# Side-chain replacements in a minibinder for an ArsR/SmtB transcription factor

The target is an ArsR/SmtB family transcription factor from Methanosarcina.

Target sequence: MTSKKASEIFSALGHPIRLKIAYFLSQRDHCVCELIFKLNERQNLVSHHLAILKNCGIIEAYNSSKWRFYRLNSEFAGILKTISQVQNKKLE

Starting binder: SELERKRRLLLDDLSDIEPDATPANARIVRRVKESLRSARLSPEDERTFRRLGEAFAEFGEENDPNGEVGERARVAGNVVRFSIELTRLLQ

The two are predicted to dock like this:
């Protein structure tokens, strides 16, 4: 992974809404409607953030039963699991 | 009150979609909004609204498949579909 690519990934995950999206998708795939309601944000803002994550390769989109679904690319699952564990872990 | 919050969000989202649509499609979006407000949905209207949701998704696939405009169009299609489902639940 190049330093340019790593910088792009960190920038993409450095936004609260995008980090929340990535955490939800680390647990399971979501349809866009679930994300809109979980985030409590307007669809145009949610679709903007989804496009950013998709363009840098953190997530993928697919259609299932005419619903738009998103999933975390497998190479990022470990990173998000580690971030989640640090956040939930109390440091002395 | 969760259903009312979802109704409010969907009405706001439909209002954001309306100016991006063609005049003909905007008229149908307004009918989706009225159906959601009144919690009434005829089978004929449901078929028309489902076709609108599909048209939005097809626009995204055909015109900007990898860009933000295309993604917004696909999401708009799902907002229409979810508006139909919530209206049926409220009916």
């Amino acid at each position: 992974m190049t330093s340019k690519k790593a910088s792009e990934i960190f920038s993409a995950l450095g936004h609260p809404i995008r980090l929340k999206i990535a955490y939800f998708l680390s647990q399971r795939d979501h349809c866009v409607c679930e994300l809109i309601f979980k985030l409590n944000e307007r669809q145009n803002l949610v679709s903007h953030h989804l496009a950013i994550l998709k363009n840098c390769g953190i997530i993928e989109a697919y259609n299932s039963s005419k619903w738009r679904f998103y999933r975390l690319n497998s190479e990022f699952a470990g990173i998000l699991k580690t971030i989640s564990q640090v956040q939930n872990k109390k440091l002395e | 009150s969760e259903l009312e919050r979802k109704r409010r969000l969907l009405l706001d989202d439909l209002s954001d979609i309306e100016p991006d649509a063609t005049p003909a499609n905007a008229r149908i979006v307004r009918r989706v909004k009225e159906s959601l407000r009144s919690a009434r949905l005829s089978p004929e209207d449901e078929r028309t609204f489902r076709r609108l949701g599909e048209a939005f998704a097809e626009f995204g696939e055909e015109n900007d498949p990898n860009g933000e405009v295309g993604e917004r169009a696909r999401v708009a299609g799902n907002v229409v579909r979810f508006s139909i489902e919530l209206t049926r639940l409220l009916q």

All structures and binding effects described here are computed predictions, not measurements.

1. The first design makes the replacements Glu68Thr/Arg81Gln in the binder's helix 4. Glu68 hydrogen-bonds to target His48 and touches Ala51, while Arg81 lies against target Lys66 and Trp67. The modelled interaction gets much weaker, and no reliable pose emerges. Both new side chains are shorter and may fall short of their partners. The starting binder remains the working design.

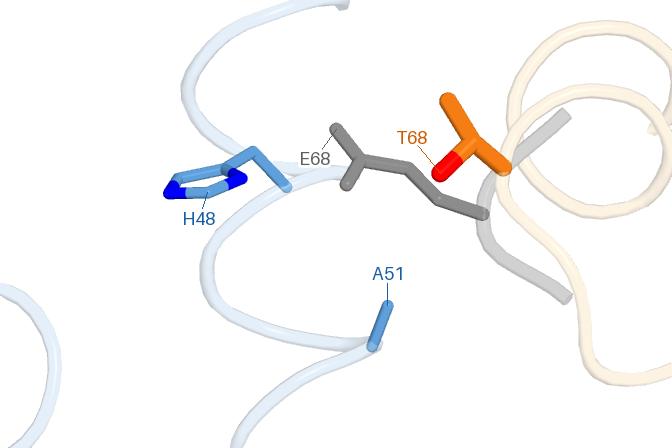
Glu68Thr near target His48 and Ala51, overlaid on the earlier pose, with the old side chain gray, the new one orange and target residues blue. The close-ups each come from a single predicted structure, whose polar contacts are dashed; the text follows the consensus of the predictions, so the two can differ.

2. Asp12Glu changes a helix 1 residue that rests against target Arg42 and hydrogen-bonds to it through the backbone. This is predicted to diminish binding greatly, leaving the binder's placement uncertain. The charge is unchanged, so the extra length may matter, though the contacts do not explain so large an effect.

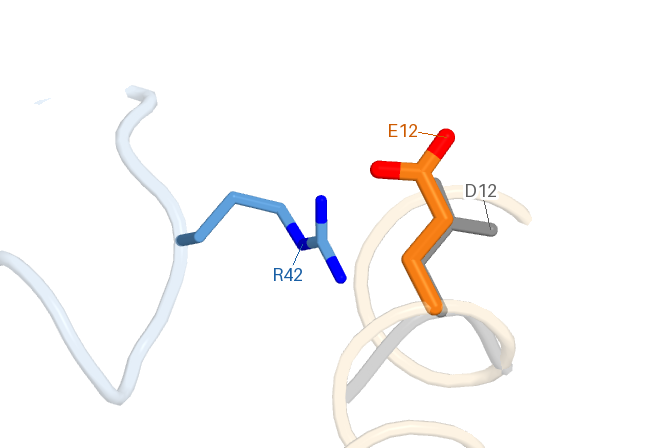
Asp12Glu beside target Arg42.

3. Phe82Ala alters a helix 4 residue that contacts target Cys33, Phe37 and Trp67. The modelled interaction becomes far weaker, with no dependable pose. A methyl group probably cannot cover the nonpolar patch that the ring occupied.

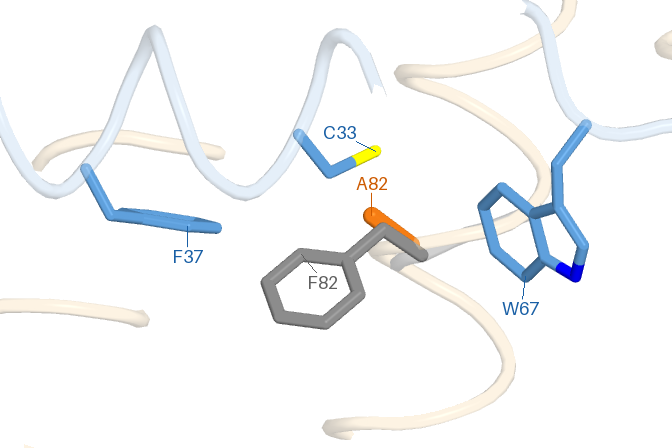
Phe82Ala with target Cys33, Phe37 and Trp67, overlaid on the earlier pose.

4. In Asp13Asn/Arg74Glu, the original Asp13 of helix 1 forms a salt bridge with target Arg42 and a hydrogen bond to the backbone of Gln43. Arg74, in helix 4, sits against the like-charged target Arg68. The pair is predicted to boost binding greatly and becomes the working design. Asn13 gives up the salt bridge but keeps the hydrogen bond and touches both residues, while Glu74 forms a salt bridge with target Arg68. Binder Glu71 gains a salt bridge to target Lys54 and binder Arg72 reaches target Asn44, although binder Asn78 loses a hydrogen bond to the target's Lys66 backbone. Relief of charge repulsion is a plausible cause, but the two replacements are not tested separately.

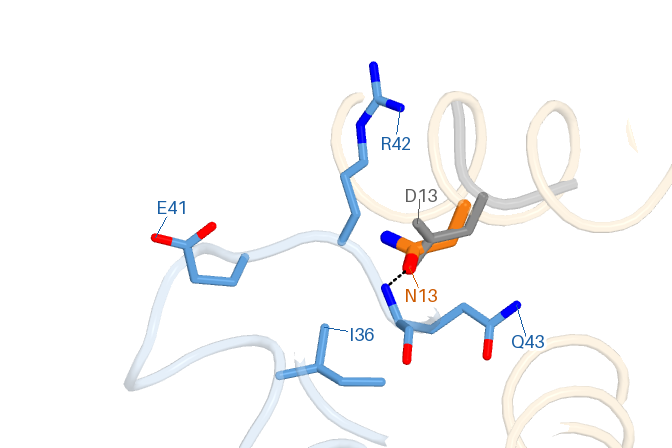
Asp13Asn among target Ile36, Glu41, Arg42 and Gln43.

5. Glu74Gln removes the charge from the residue now paired with target Arg68. The modelled interaction gets stronger, and this becomes the working design. Gln74 still lies against the arginine, without a salt bridge, so the ion pair is evidently dispensable. A neutral amide may be cheaper to shield from water while still avoiding the original repulsion.

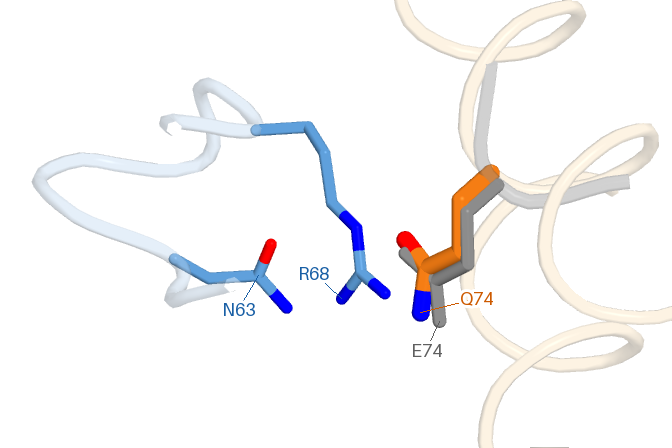
Glu74Gln near target Asn63 and Arg68.

6. Next comes Glu54Lys/Asn66Asp/Arg81Tyr. Binder Glu54, in helix 3, forms a salt bridge with target Lys66, and the binder's loop residue Asn66 only grazes target Lys54 and Asn55. Arg81 contacts target Lys66 and Trp67 and hydrogen-bonds to the Ser65 backbone. Together the replacements are predicted to boost binding, and all three enter the working design. The new Lys54 has no lasting target contact, Asp66 remains marginal, and Tyr81 lies against Lys66 and Trp67 without the hydrogen bond. Binder Glu71 also gains contact with target Ala51. An aromatic ring may suit the tryptophan and the lysine's hydrocarbon stem, though its contribution is not isolated.

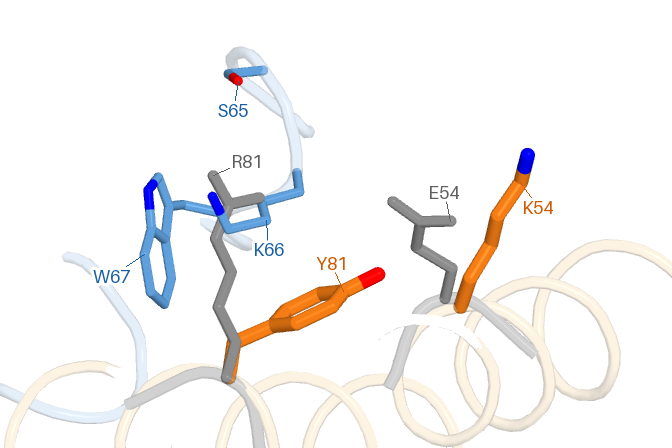
Arg81Tyr and Glu54Lys with target Ser65, Lys66 and Trp67.

7. Asn13Phe/Asp16Glu/Asn78Ala spans helices 1 and 4. Asn13 hydrogen-bonds to the target's Gln43 backbone, and Asp16 pairs with target Arg42. Asn78 nestles among target Val32, Trp67 and Arg68, bonding to the last one's backbone. Predicted binding falls steeply, and the complex has no trustworthy arrangement. Neither phenylalanine nor alanine can make those side-chain hydrogen bonds, which may account for the loss. The working design stays.

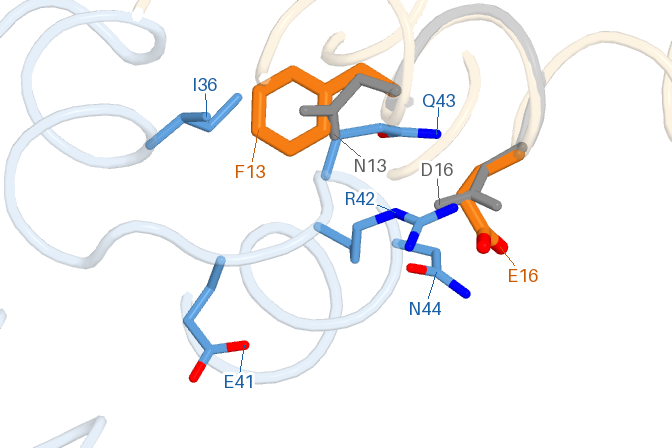
Asn13Phe and Asp16Glu near target Ile36 and Glu41 through Asn44, overlaid on the earlier pose.

8. Leu10Pro/Ile17Val changes two helix 1 residues, which touch target Phe37 and Gln43 respectively. The modelled interaction gets much weaker, and the binder finds no convincing position. Proline lacks a backbone amide hydrogen and may distort the helix, although the shorter valine could also contribute.

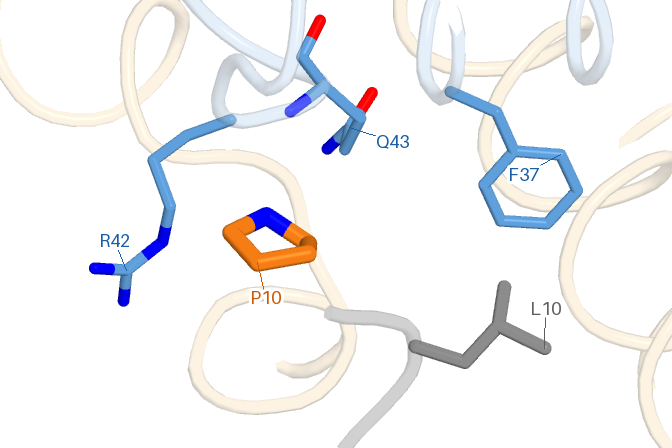
Leu10Pro with target Phe37, Arg42 and Gln43, overlaid on the earlier pose.

9. In Ile17His/Val79Tyr/Tyr81Trp, the original Ile17 and Val79 both contact target Gln43, while Tyr81 covers target Lys66 and Trp67. This set is predicted to diminish binding sharply and yields no reliable complex. Each replacement brings a ring or enlarges one, so crowding is a reasonable guess, particularly around Gln43.

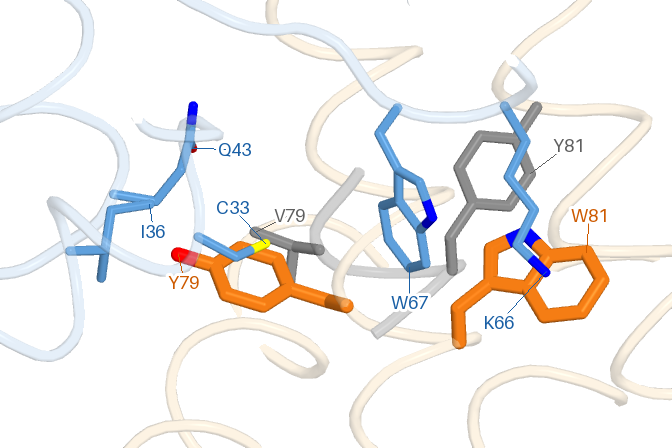
Val79Tyr and Tyr81Trp among target Cys33, Ile36, Gln43, Lys66 and Trp67.

10. Lys54Glu/Gln74Leu replaces a binder lysine with no persistent target contact and the glutamine beside target Arg68. The modelled interaction weakens greatly, and the pose is uncertain. Glu54 is tolerated in earlier working designs, so suspicion falls more on leucine, which offers the charged arginine no polar partner.

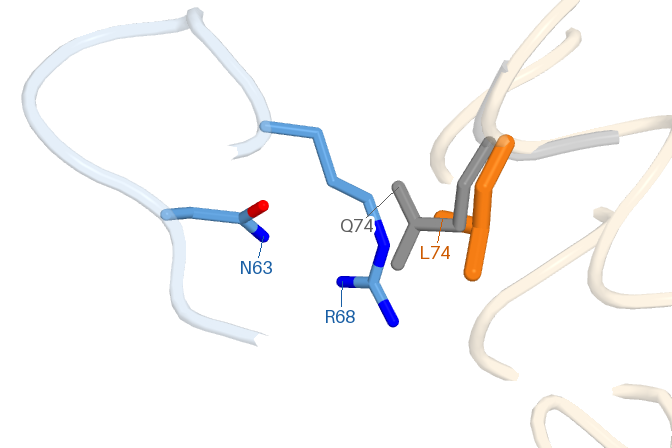
Gln74Leu near target Asn63 and Arg68, overlaid on the earlier pose.

11. With Lys6Leu/Asp66Glu/Glu71Ser, the affected binder residues are Lys6, against target Phe37; Asp66, at the fringe of target Lys54 and Asn55; and Glu71. This helix 4 glutamate forms salt bridges with target Lys54 and Arg68, hydrogen-bonds to Tyr70 and touches Ala51. A large drop in binding is predicted, without a credible pose. Serine is too short and uncharged to sustain that network, making it the likeliest, though unproven, cause.

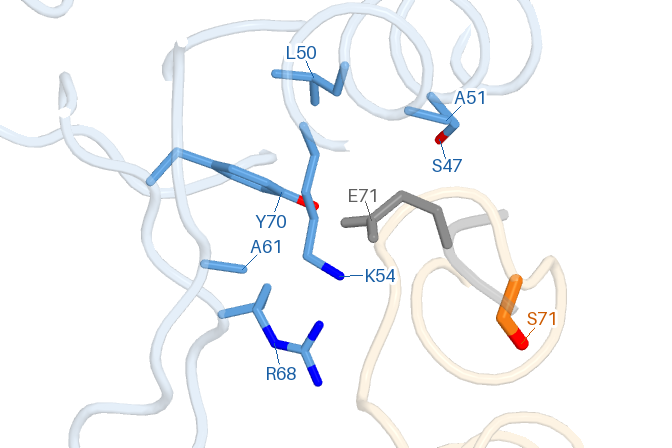
Glu71Ser among target Ser47, Leu50, Ala51, Lys54, Ala61, Arg68 and Tyr70.

12. Arg72Ile/Phe82His lies within helix 4, where Arg72 touches target Asn44 and Phe82 now touches target Cys33 and Trp67. The modelled interaction gets far weaker. Ile72 meets Ser47 instead, and His82 contacts Cys33 and Phe37 but not Trp67. Binder Gln74 gains a hydrogen bond to target Arg68, but binder Leu9, Asn13 and Glu71 lose contact with target Asn40, Arg42 and Ala51 respectively. As with alanine, position 82 may miss its large nonpolar ring, though Ile72 could share the blame.

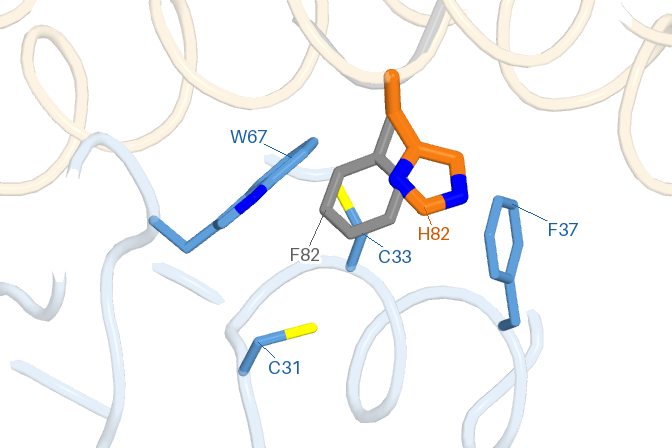
Phe82His with target Cys31, Cys33, Phe37 and Trp67.

13. Asn13Gln/Glu68Asp lengthens the amide beside target Arg42 and Gln43 and shortens the acid beside target His48 and Ala51. It is predicted to diminish binding greatly. Gln13 adds contact with Ile36 and a hydrogen bond to the Glu41 backbone, while Asp68 keeps His48 but loses Ala51. Binder Asp66 gains a salt bridge to target Lys54, and binder Glu71 reaches target Ser47. However, binder Arg5 and Leu9 let go of target Asn40, and Asp12 no longer rests against Arg42. The new contacts may come at the cost of helix 1's fit.

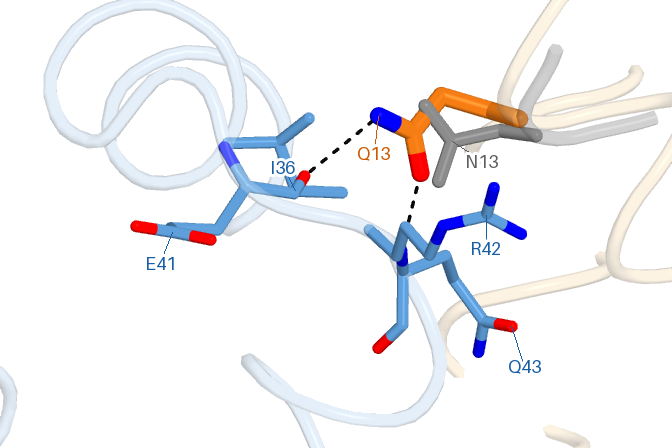
Asn13Gln among target Ile36, Glu41, Arg42 and Gln43.

14. Glu85Pro changes a residue late in helix 4 that touches target Trp67. The modelled interaction becomes much weaker. Pro85 makes no lasting contact, binder Glu68 and Glu71 lose target Ala51, and Val79 loses target Gln43. These distant losses suggest that proline disturbs how the whole helix sits.

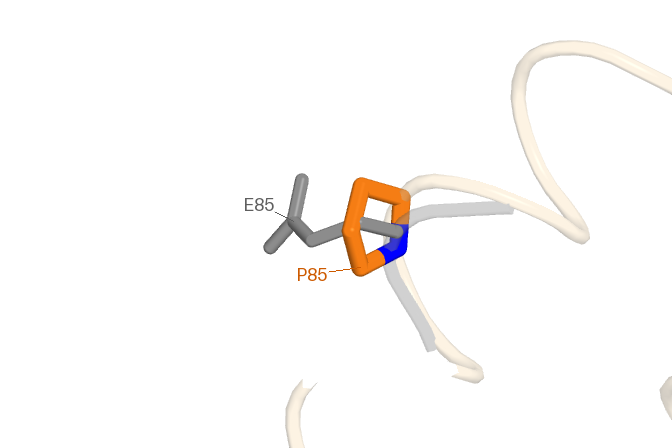
Glu85Pro, with the old binder overlaid on the new pose and no target residue near enough to draw.

15. In Lys6Leu/Asp16Glu/Glu68Lys, the original residues contact target Phe37, pair with target Arg42 and hydrogen-bond to target His48, respectively. Predicted binding declines steeply, and no dependable pose results. Lysine reverses the charge facing His48 and cannot accept a hydrogen bond there. Still, the other two replacements also appear in earlier weakened designs, so neither can be cleared.

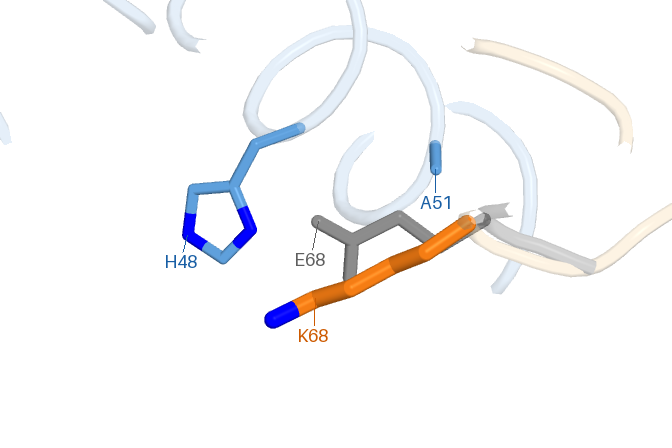
Glu68Lys near target His48 and Ala51, overlaid on the earlier pose.

16. Glu68Leu/Gln74Glu alters the binder's partners for target His48 and Ala51 and for target Arg68. The modelled interaction gets far weaker, leaving the placement unresolved. Glutamate at 74 is only moderately worse than glutamine in the earlier comparison, so leucine's inability to hydrogen-bond to His48 probably matters more.

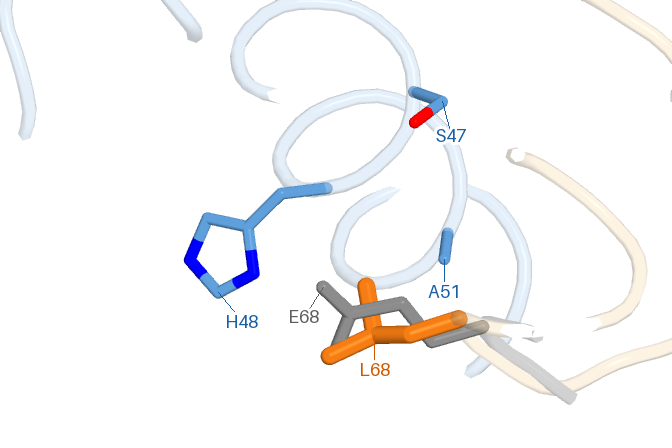
Glu68Leu with target Ser47, His48 and Ala51, overlaid on the earlier pose.

17. Glu68Arg/Glu71Gln/Asn78Phe changes three polar residues of helix 4. Glu68 bonds to target His48, Glu71 to target Lys54, Arg68 and Tyr70, and Asn78 to the target's Arg68 backbone. The combination is predicted to diminish binding heavily and gives no reliable pose. It removes two acids facing a basic surface and puts a bulky ring in place of a small amide, and any of these could be responsible.

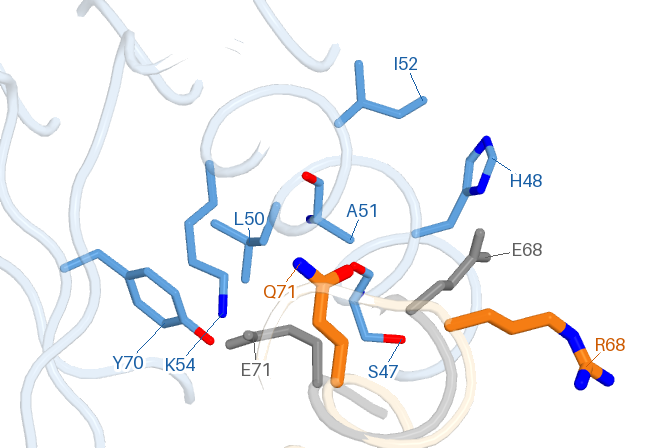
Glu71Gln and Glu68Arg near target Ser47, His48, Leu50, Ala51, Ile52, Lys54 and Tyr70, overlaid on the earlier pose.

The best binder overall is design 6, which differs from the start by Asp13Asn/Glu54Lys/Asn66Asp/Arg74Gln/Arg81Tyr. Its modelled interaction is far stronger, and its interface is predicted with confidence.

Final binder: SELERKRRLLLDNLSDIEPDATPANARIVRRVKESLRSARLSPEDERTFRRLGKAFAEFGEENDPDGEVGERAQVAGNVVYFSIELTRLLQ

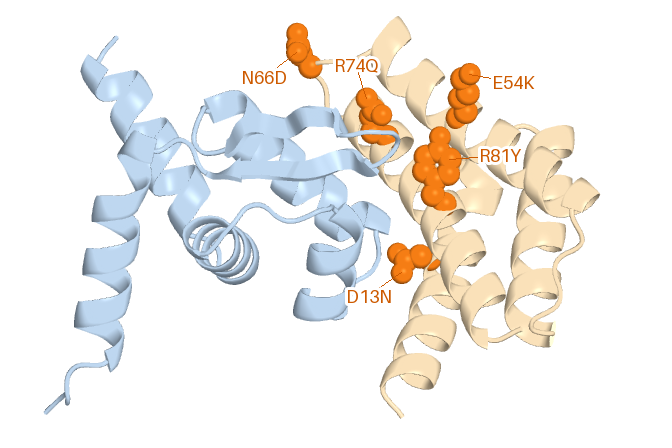
The final complex, with the target pale blue, the binder pale orange and side chains that differ from the start as orange spheres.

The predictions favor an interface carried by binder helices 1 and 4. In helix 1, Lys6, Leu9 and Leu10 cover target Phe37, Arg5 bonds to target Asn40, and the short polar Asp12, Asn13 and Asp16 meet target Arg42 and Gln43. In helix 4, the favored residues are glutamate at 68 for target His48, glutamate at 71 for target Lys54, Arg68 and Tyr70, and neutral glutamine at 74 beside that arginine. Compact valines sit at 75 and 79, asparagine at 78 bonds to the target backbone, and aromatic Tyr81 and Phe82 flank target Trp67.

The predictions argue against proline in either helix, a positive charge facing target Arg68, loss of the acids at 68 and 71, and a small or polar residue at 82. Even lengthening Asp12 by one carbon is unfavorable. The evidence is firmest at binder positions 12, 74, 82 and 85, where replacements are tested alone; elsewhere it rests on combined replacements and modelled contacts.